Fitting a Minibinder to a Nucleotidyltransferase Substrate Binding Protein

The surface covered by the binder was mostly helical, a patch of leucine, phenylalanine and methionine bordered by polar and charged side chains. It belonged to a bacterial protein of the nucleotidyltransferase substrate binding family. All structures and effects on binding described here were computed, not measured.

Target sequence: MTEQDIRWQQRYRQFNRAYLLLVQAIAIESPNIVERAGLIQFFEMAFELSWKLLKDYQQAEGFEVNSPRAAIKLAFQNGIVDDGHVWIQALEDRNLTTHTYNEETAQQVEQKIRETYFPLLNVLNNRFSELEIE

Starting 76-residue minibinder: SSPEEGNARARKILLPLMQEFAAPLVGEIADLKRELAAGGPDPDEIRAEIRFLQSILATLRRFIPKIRPLVPAGLQ

Predicted starting complex, target first:
Amino acid sequence: MTEQDIRWQQRYRQFNRAYLLLVQAIAIESPNIVERAGLIQFFEMAFELSWKLLKDYQQAEGFEVNSPRAAIKLAFQNGIVDDGHVWIQALEDRNLTTHTYNEETAQQVEQKIRETYFPLLNVLNNRFSELEIE
Amino acid sequence: SSPEEGNARARKILLPLMQEFAAPLVGEIADLKRELAAGGPDPDEIRAEIRFLQSILATLRRFIPKIRPLVPAGLQ
């Protein structure tokens, strides 16, 4: 075990790397069209990895997890995430972010990521950084 | 400013980080393909994980043309 990574620890490293890329995109305060597209794409990527992290961690704890929605709901019940309804909102919104075809919609999606969804990923990264250290 | 000037900032800031993110995933996919070829347990699960990691790399690949192609083929 100590000589070989556990599945959720490997997933956390994947998530952490995607999260750090997203942090750099977030740091661009007045993004142009290309930078905004990158921010949205990097969020989608980090979000997919985040719920797979929740799934893998809870399966290692002995739970059976069969969908992204189940992974999030169980994580809220187990105290891994604090705001389950915002996580579900992010899950429902992920497909909308792949269909931002005009600049006004893309700006609204960017602002929602910055204000509402990125904080979820920040808290998750901090929590799992503590869990991995043990 | 021109689209080329705007893309230069995205290329300078984001591209090196995208490459840093992608390189471990390429190695992980290669490892999984070797496990599959060696007859490892749960081959459908291994295939699904390969497809998932490939989808993550495809997200990066979709973004690269927006910056202009100075990106080497190593992200594939």

The binder presented two helices to this surface. Each candidate was built from and compared with the current lead, initially the starting design. Target residues are labelled as such; all others are the binder's.

The first candidate combined R9Y, E49W and R62K. R9 had formed a salt bridge with target E35, E49 had paired with target R7 and R11, and R62 had grazed target Q41. There was reason to expect much weaker binding. No reliable pose emerged, possibly because both sites of charge pairing were removed.

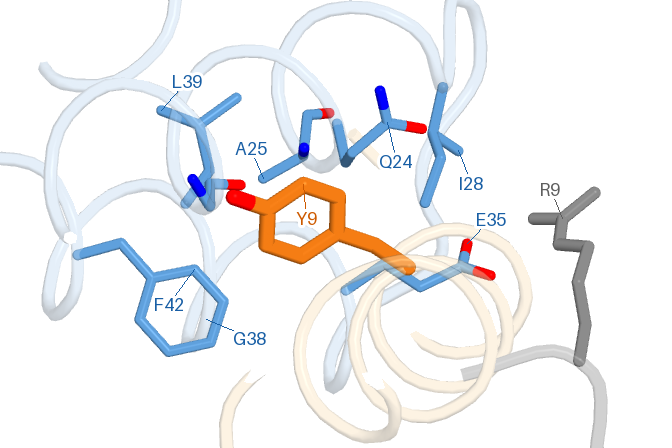
R9Y on the earlier pose, with the old side chain gray, the new one orange, and target residues including I28 and E35 blue. Only one of the repeated predictions is pictured each time, with dashes for its possible hydrogen bonds; the text goes by what most predictions agree on, which may be fewer bonds.

A10E replaced an alanine resting against target E35. This candidate was predicted to bind more loosely. The glutamate found no lasting partner, and repulsion from target E35 was a plausible cause.

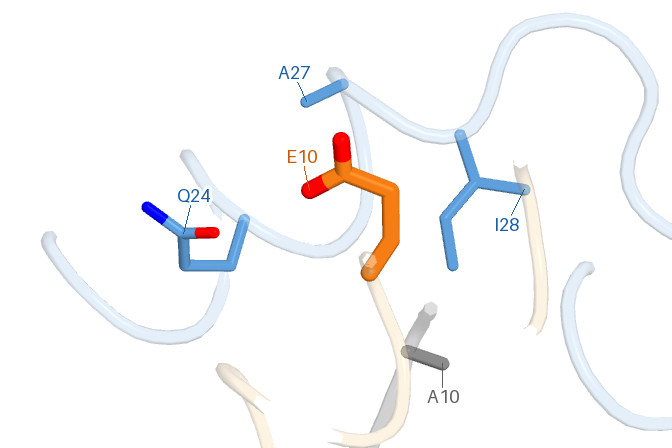
A10E near target Q24, A27 and I28, with the old binder overlaid on the new pose.

F21L, F52D and T59Q came next. F21 had touched target R17, A18, M45 and L49; F52, target E48, L49 and K52; and T59, target Q41. The computed verdict was much worse. L21 no longer reached target M45 or L49, D52 paired with target K52 but approached the like charge of target E48, and Q59 hydrogen-bonded to target Q41. The polar gains probably could not repay the lost packing.

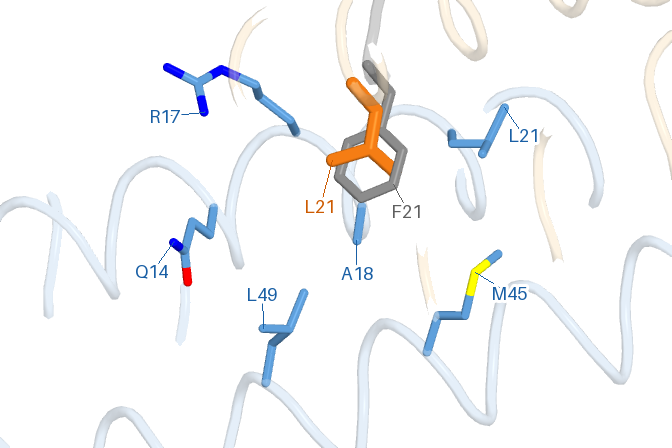
F21L among target R17, A18, M45 and L49.

K66L changed a second-helix lysine that only brushed target V34. The modelled grip was about as tight as before. Leucine merely skimmed target V34 and A37, apparently too lightly to matter, and was not kept.

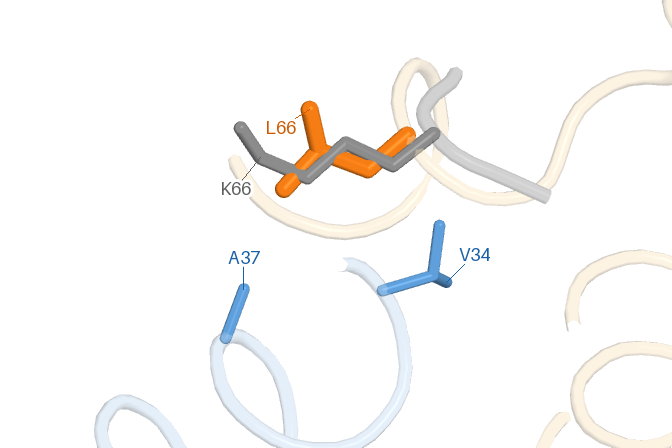
K66L beside target V34 and A37.

E49Y, F52D and T59W altered second-helix contacts with target R7 and R11, target E48, L49 and K52, and target Q41, respectively. Far weaker binding was expected. Y49 lay against both arginines, D52 paired with target R11 and K52, and W59 covered target Q41, F42 and M45. These contacts seemed a poor exchange for those of E49 and F52.

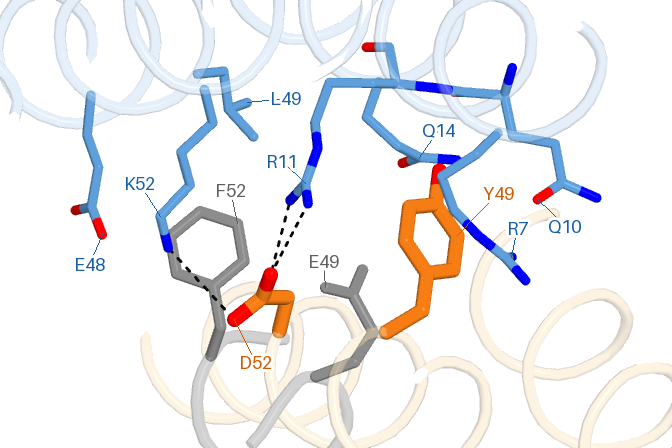
E49Y and F52D near target R7, R11, L49 and K52.

L17M, E49Y and R62T changed a leucine against target Q24, the same arginine-paired glutamate, and a marginal neighbour of target Q41. The prediction was for much looser binding. The binder could not be placed reliably, perhaps again for want of the charge at position 49.

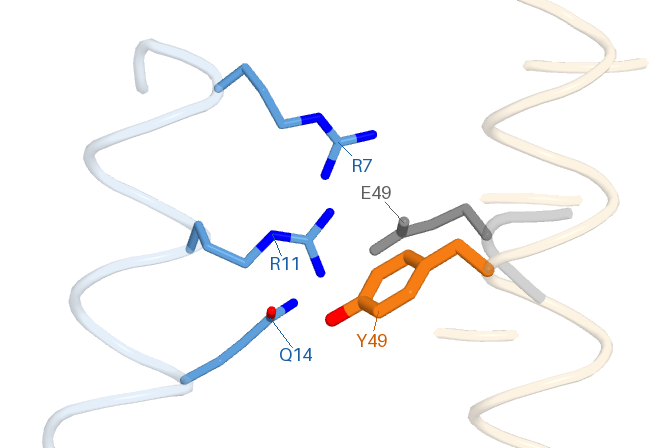
E49Y on the earlier pose, near target R7, R11 and Q14.

R9N, F52R and I67T replaced the partner of target E35, the ring over target L49 and K52, and an isoleucine grazing target V34. The calculation judged this far worse. No dependable pose remained; an arginine facing target K52 may have added repulsion to the loss of packing.

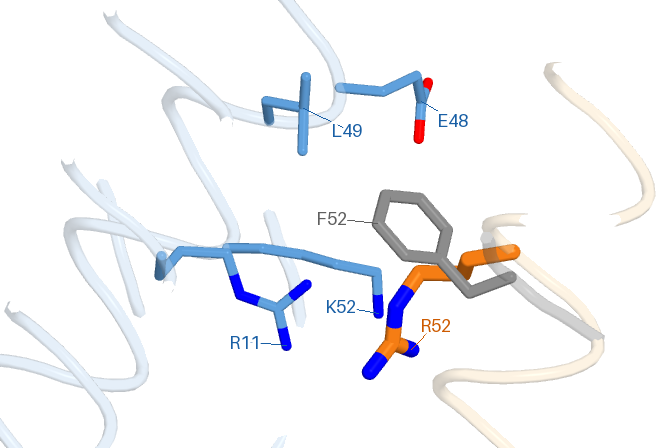
F52R on the earlier pose, near target R11, E48, L49 and K52.

E49R alone reversed the charge facing target R7 and R11. With it, the binder was predicted to grip far more loosely. No convincing complex formed, and this single replacement suggested that the target's arginines strongly preferred an acidic neighbour here to a basic one.

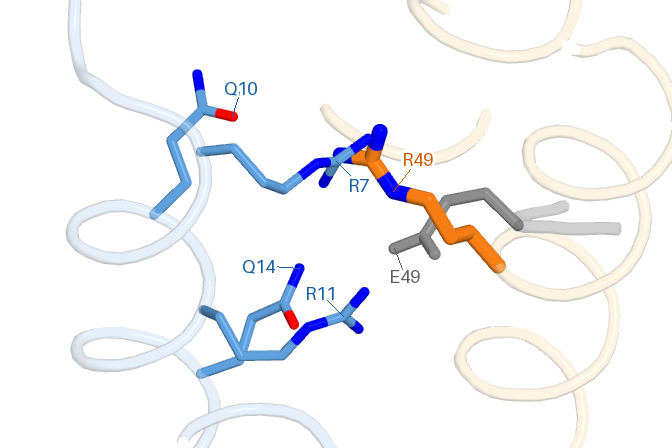
E49R on the earlier pose, facing target R7 and R11.

A10T, P24T and L25F all lay in the first helix, where A10 had met target E35, P24 had met target R17, and L25 had scarcely reached target Q14. Stronger binding was expected, and this became the current lead. T10 now touched target Q24 and I28, T24 stayed against target R17, and F25 settled on target Q14. Nearby, N7 engaged target I28 and E29, and binder R11 took over from R9 in pairing with target E35. Removing a proline may have let the helix reseat, although no replacement could be credited alone.

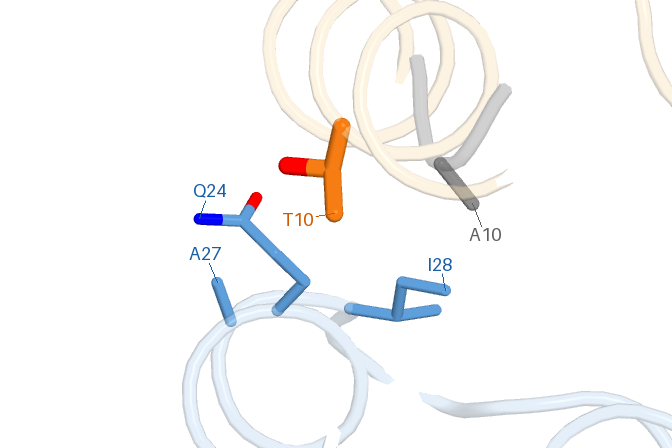
A10T near target Q24, A27 and I28, with the old binder overlaid on the new pose.

T24D, F63T and L70T followed. T24 had touched target R17; F63, target A37, G38 and Q41; and L70, target E35. Binding was computed to be much looser. D24 gained a salt bridge to target R17, but T63 lost target A37 and T70 had no steady contact. Glycine leaves room on a helix surface, which threonine probably filled less well than phenylalanine.

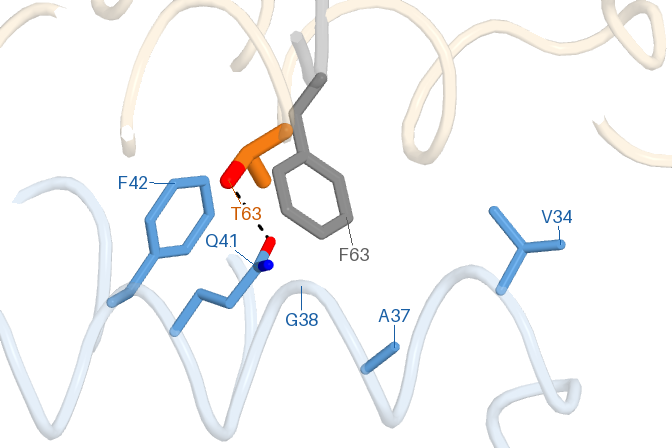
F63T over target A37, G38, Q41 and F42.

F25P, E45R and R62S changed the ring on target Q14, a salt-bridge partner of target R7, and the arginine grazing target Q41. The predicted verdict was no real difference, and the current lead stayed. P25 and S62 made no lasting contacts, while R45 lay against target R7 despite their like charges. The contacts did not explain this tolerance.

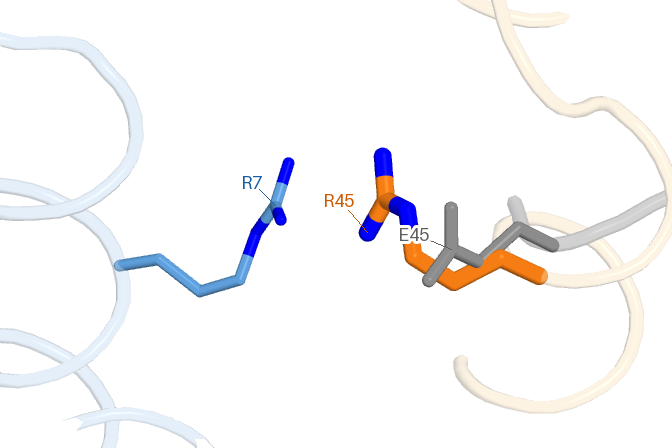
E45R beside target R7.

T24D, F52W and T59D replaced residues lying against target R17, target E48, L49 and K52, and target M45, respectively. The modelled grip became far looser. D24 paired with target R17, W52 kept the old ring's partners, and D59 hydrogen-bonded to target Q41. Meanwhile I56 lost target L49 and E28 lost its hydrogen bond to target Q14, suggesting that added bulk or charge had disturbed the fit.

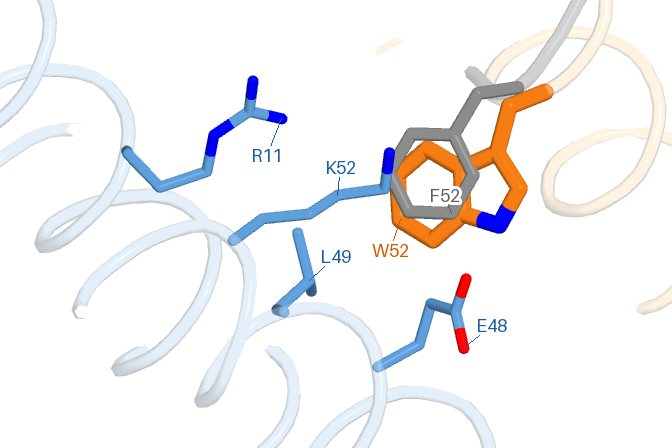
F52W against target E48, L49 and K52.

N7V removed an asparagine that touched target I28 and hydrogen-bonded to the backbone of target E29. There was reason to expect weaker binding. Valine only brushed target I28, and its side chain could not form the hydrogen bond, which had probably secured the helix to this loop.

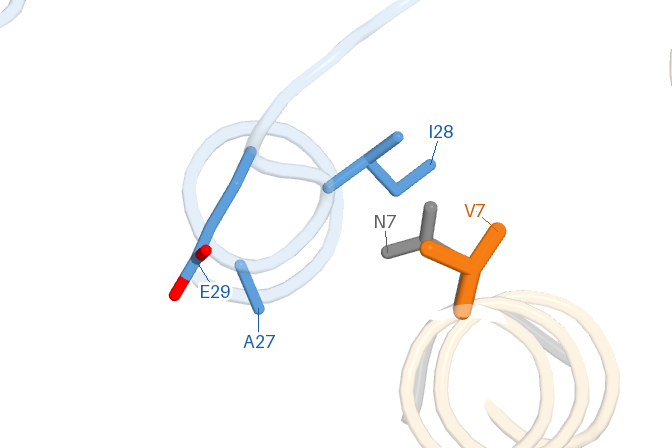
N7V beside target A27, I28 and E29.

E45D, I56M and F63M changed the partner of target R7, an isoleucine on target M45 and L49, and the ring over target G38. Much looser binding was predicted. The binder adopted a different pose, with D45 paired to target R69, M56 on target E44 and M45, and M63 disengaged. Flexible methionines may have located the helix less precisely.

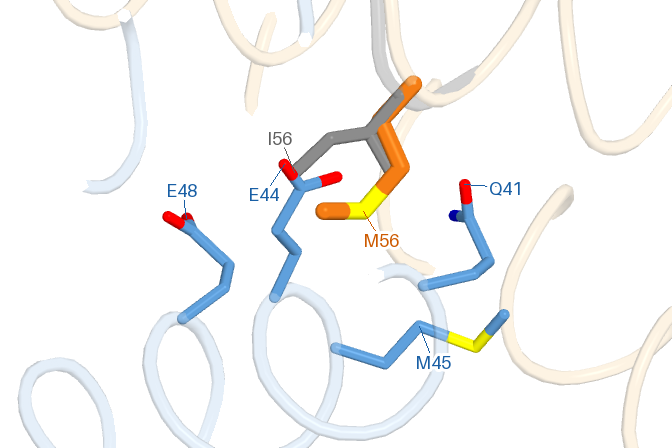
I56M near target E44 and M45, with the old binder overlaid on the new pose.

F21A removed a ring that touched target R17, A18, L21 and M45. The computed verdict was better, making this the current lead. Alanine retained only target R17, but T24 gained a hydrogen bond to that arginine and T59 reached target Q41. The ring may have hindered its neighbours from settling. Leucine had also reduced the bulk here, but its accompanying replacements obscured any effect.

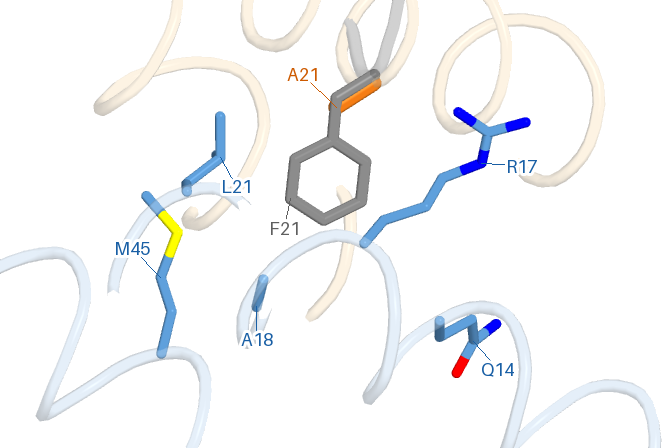
F21A among target R17, A18, L21 and M45.

G6R, T10A and M18L changed a glycine without a steady partner, a threonine on target Q24 and I28, and a methionine on target L21 and F42. The binder was predicted to grip more tightly, and all three were carried forward. R6 formed a salt bridge with target E29, A10 fitted against target A27 and I28, and L18 kept methionine's partners. L17 also reached target L20, and F63 target F42. Both charge pairing and closer packing may have contributed.

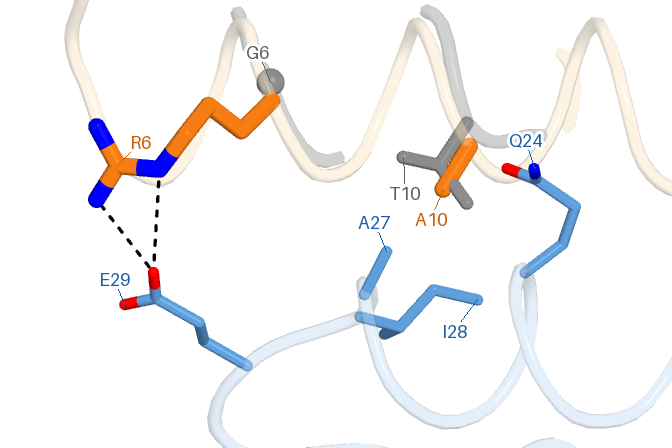
T10A and G6R near target A27, I28 and E29.

T24S, F25R and F63S altered the contacts with target R17, target Q14 and the patch around target G38. Far weaker binding was expected. No reliable pose was found; plausible causes included losing the ring at 63 and placing a positive charge near target R17.

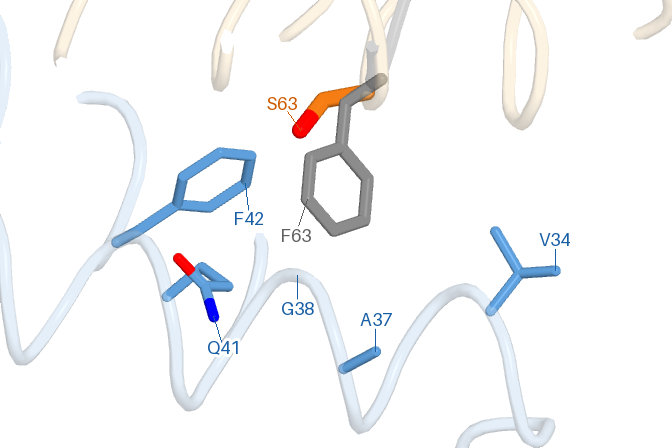
F63S on the earlier pose, over target A37, G38, Q41 and F42.

E28L, L53Y and K66M replaced a hydrogen-bond partner of target Q14, a leucine just reaching that glutamine, and a lysine on target V34. Binding was modelled as looser. L28 touched target Q14, Y53 hydrogen-bonded to target R11 and Q14, and M66 retained target V34. These contacts perhaps failed to offset the loss of the E28 hydrogen bond and of F63's contact with target F42.

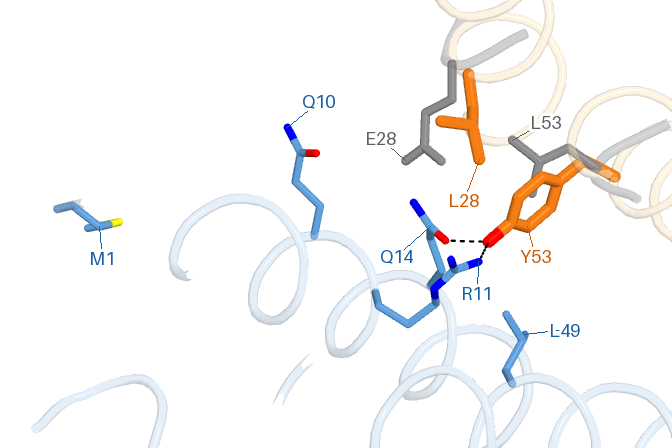
L53Y and E28L near target R11, Q14 and L49.

L14T, A21P and E28H changed a leucine nestled among target L21, Q24 and F42, an alanine now just brushing target R17, and the glutamate bonded to target Q14. The predicted verdict was far worse. No dependable pose emerged; proline may have distorted the helix while threonine reduced its nonpolar cover.

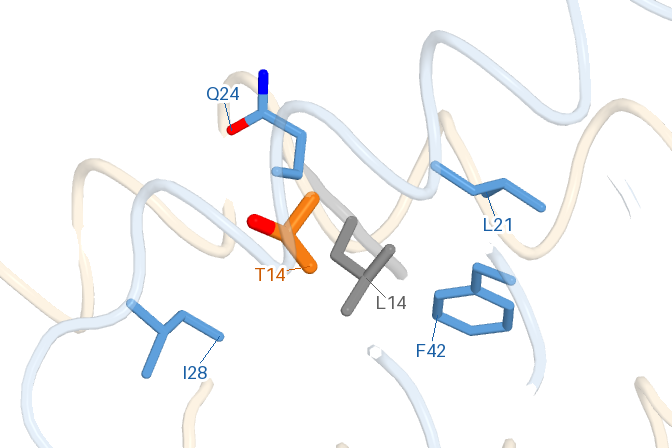
L14T on the earlier pose, among target L21, Q24 and F42.

The best design was the candidate that added G6R, T10A and M18L. With position 10 back to alanine, it differed from the start by G6R, M18L, F21A, P24T and L25F, and was predicted to bind far more strongly.

Final sequence: SSPEERNARARKILLPLLQEAAATFVGEIADLKRELAAGGPDPDEIRAEIRFLQSILATLRRFIPKIRPLVPAGLQ

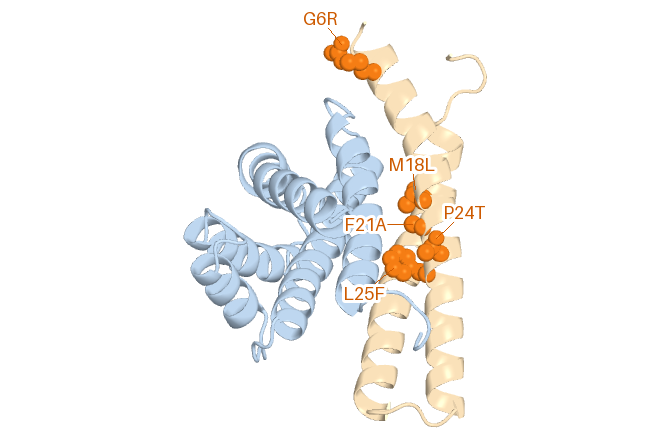
The final complex, with the target pale blue, the binder pale orange, and side chains that differ from the start as orange spheres.

Overall, the predictions favored a nonpolar centre: L14 and L18 against target L21 and F42, F52 and I56 over target L49, T59 and L60 against target M45, and the F63 ring over target G38. Around it they favored matched polar groups, with E49 at target R11, N7 and R6 at target E29, binder R11 at target E35, T24 at target R17, and E28 at target Q14.

Single replacements gave the clearest guidance, favoring glutamate over arginine at 49, asparagine over valine at 7, alanine over glutamate at 10, and alanine over phenylalanine at 21. Combined replacements argued, less directly, against disturbing F52 or F63 and against trading nonpolar packing for extra polar contacts.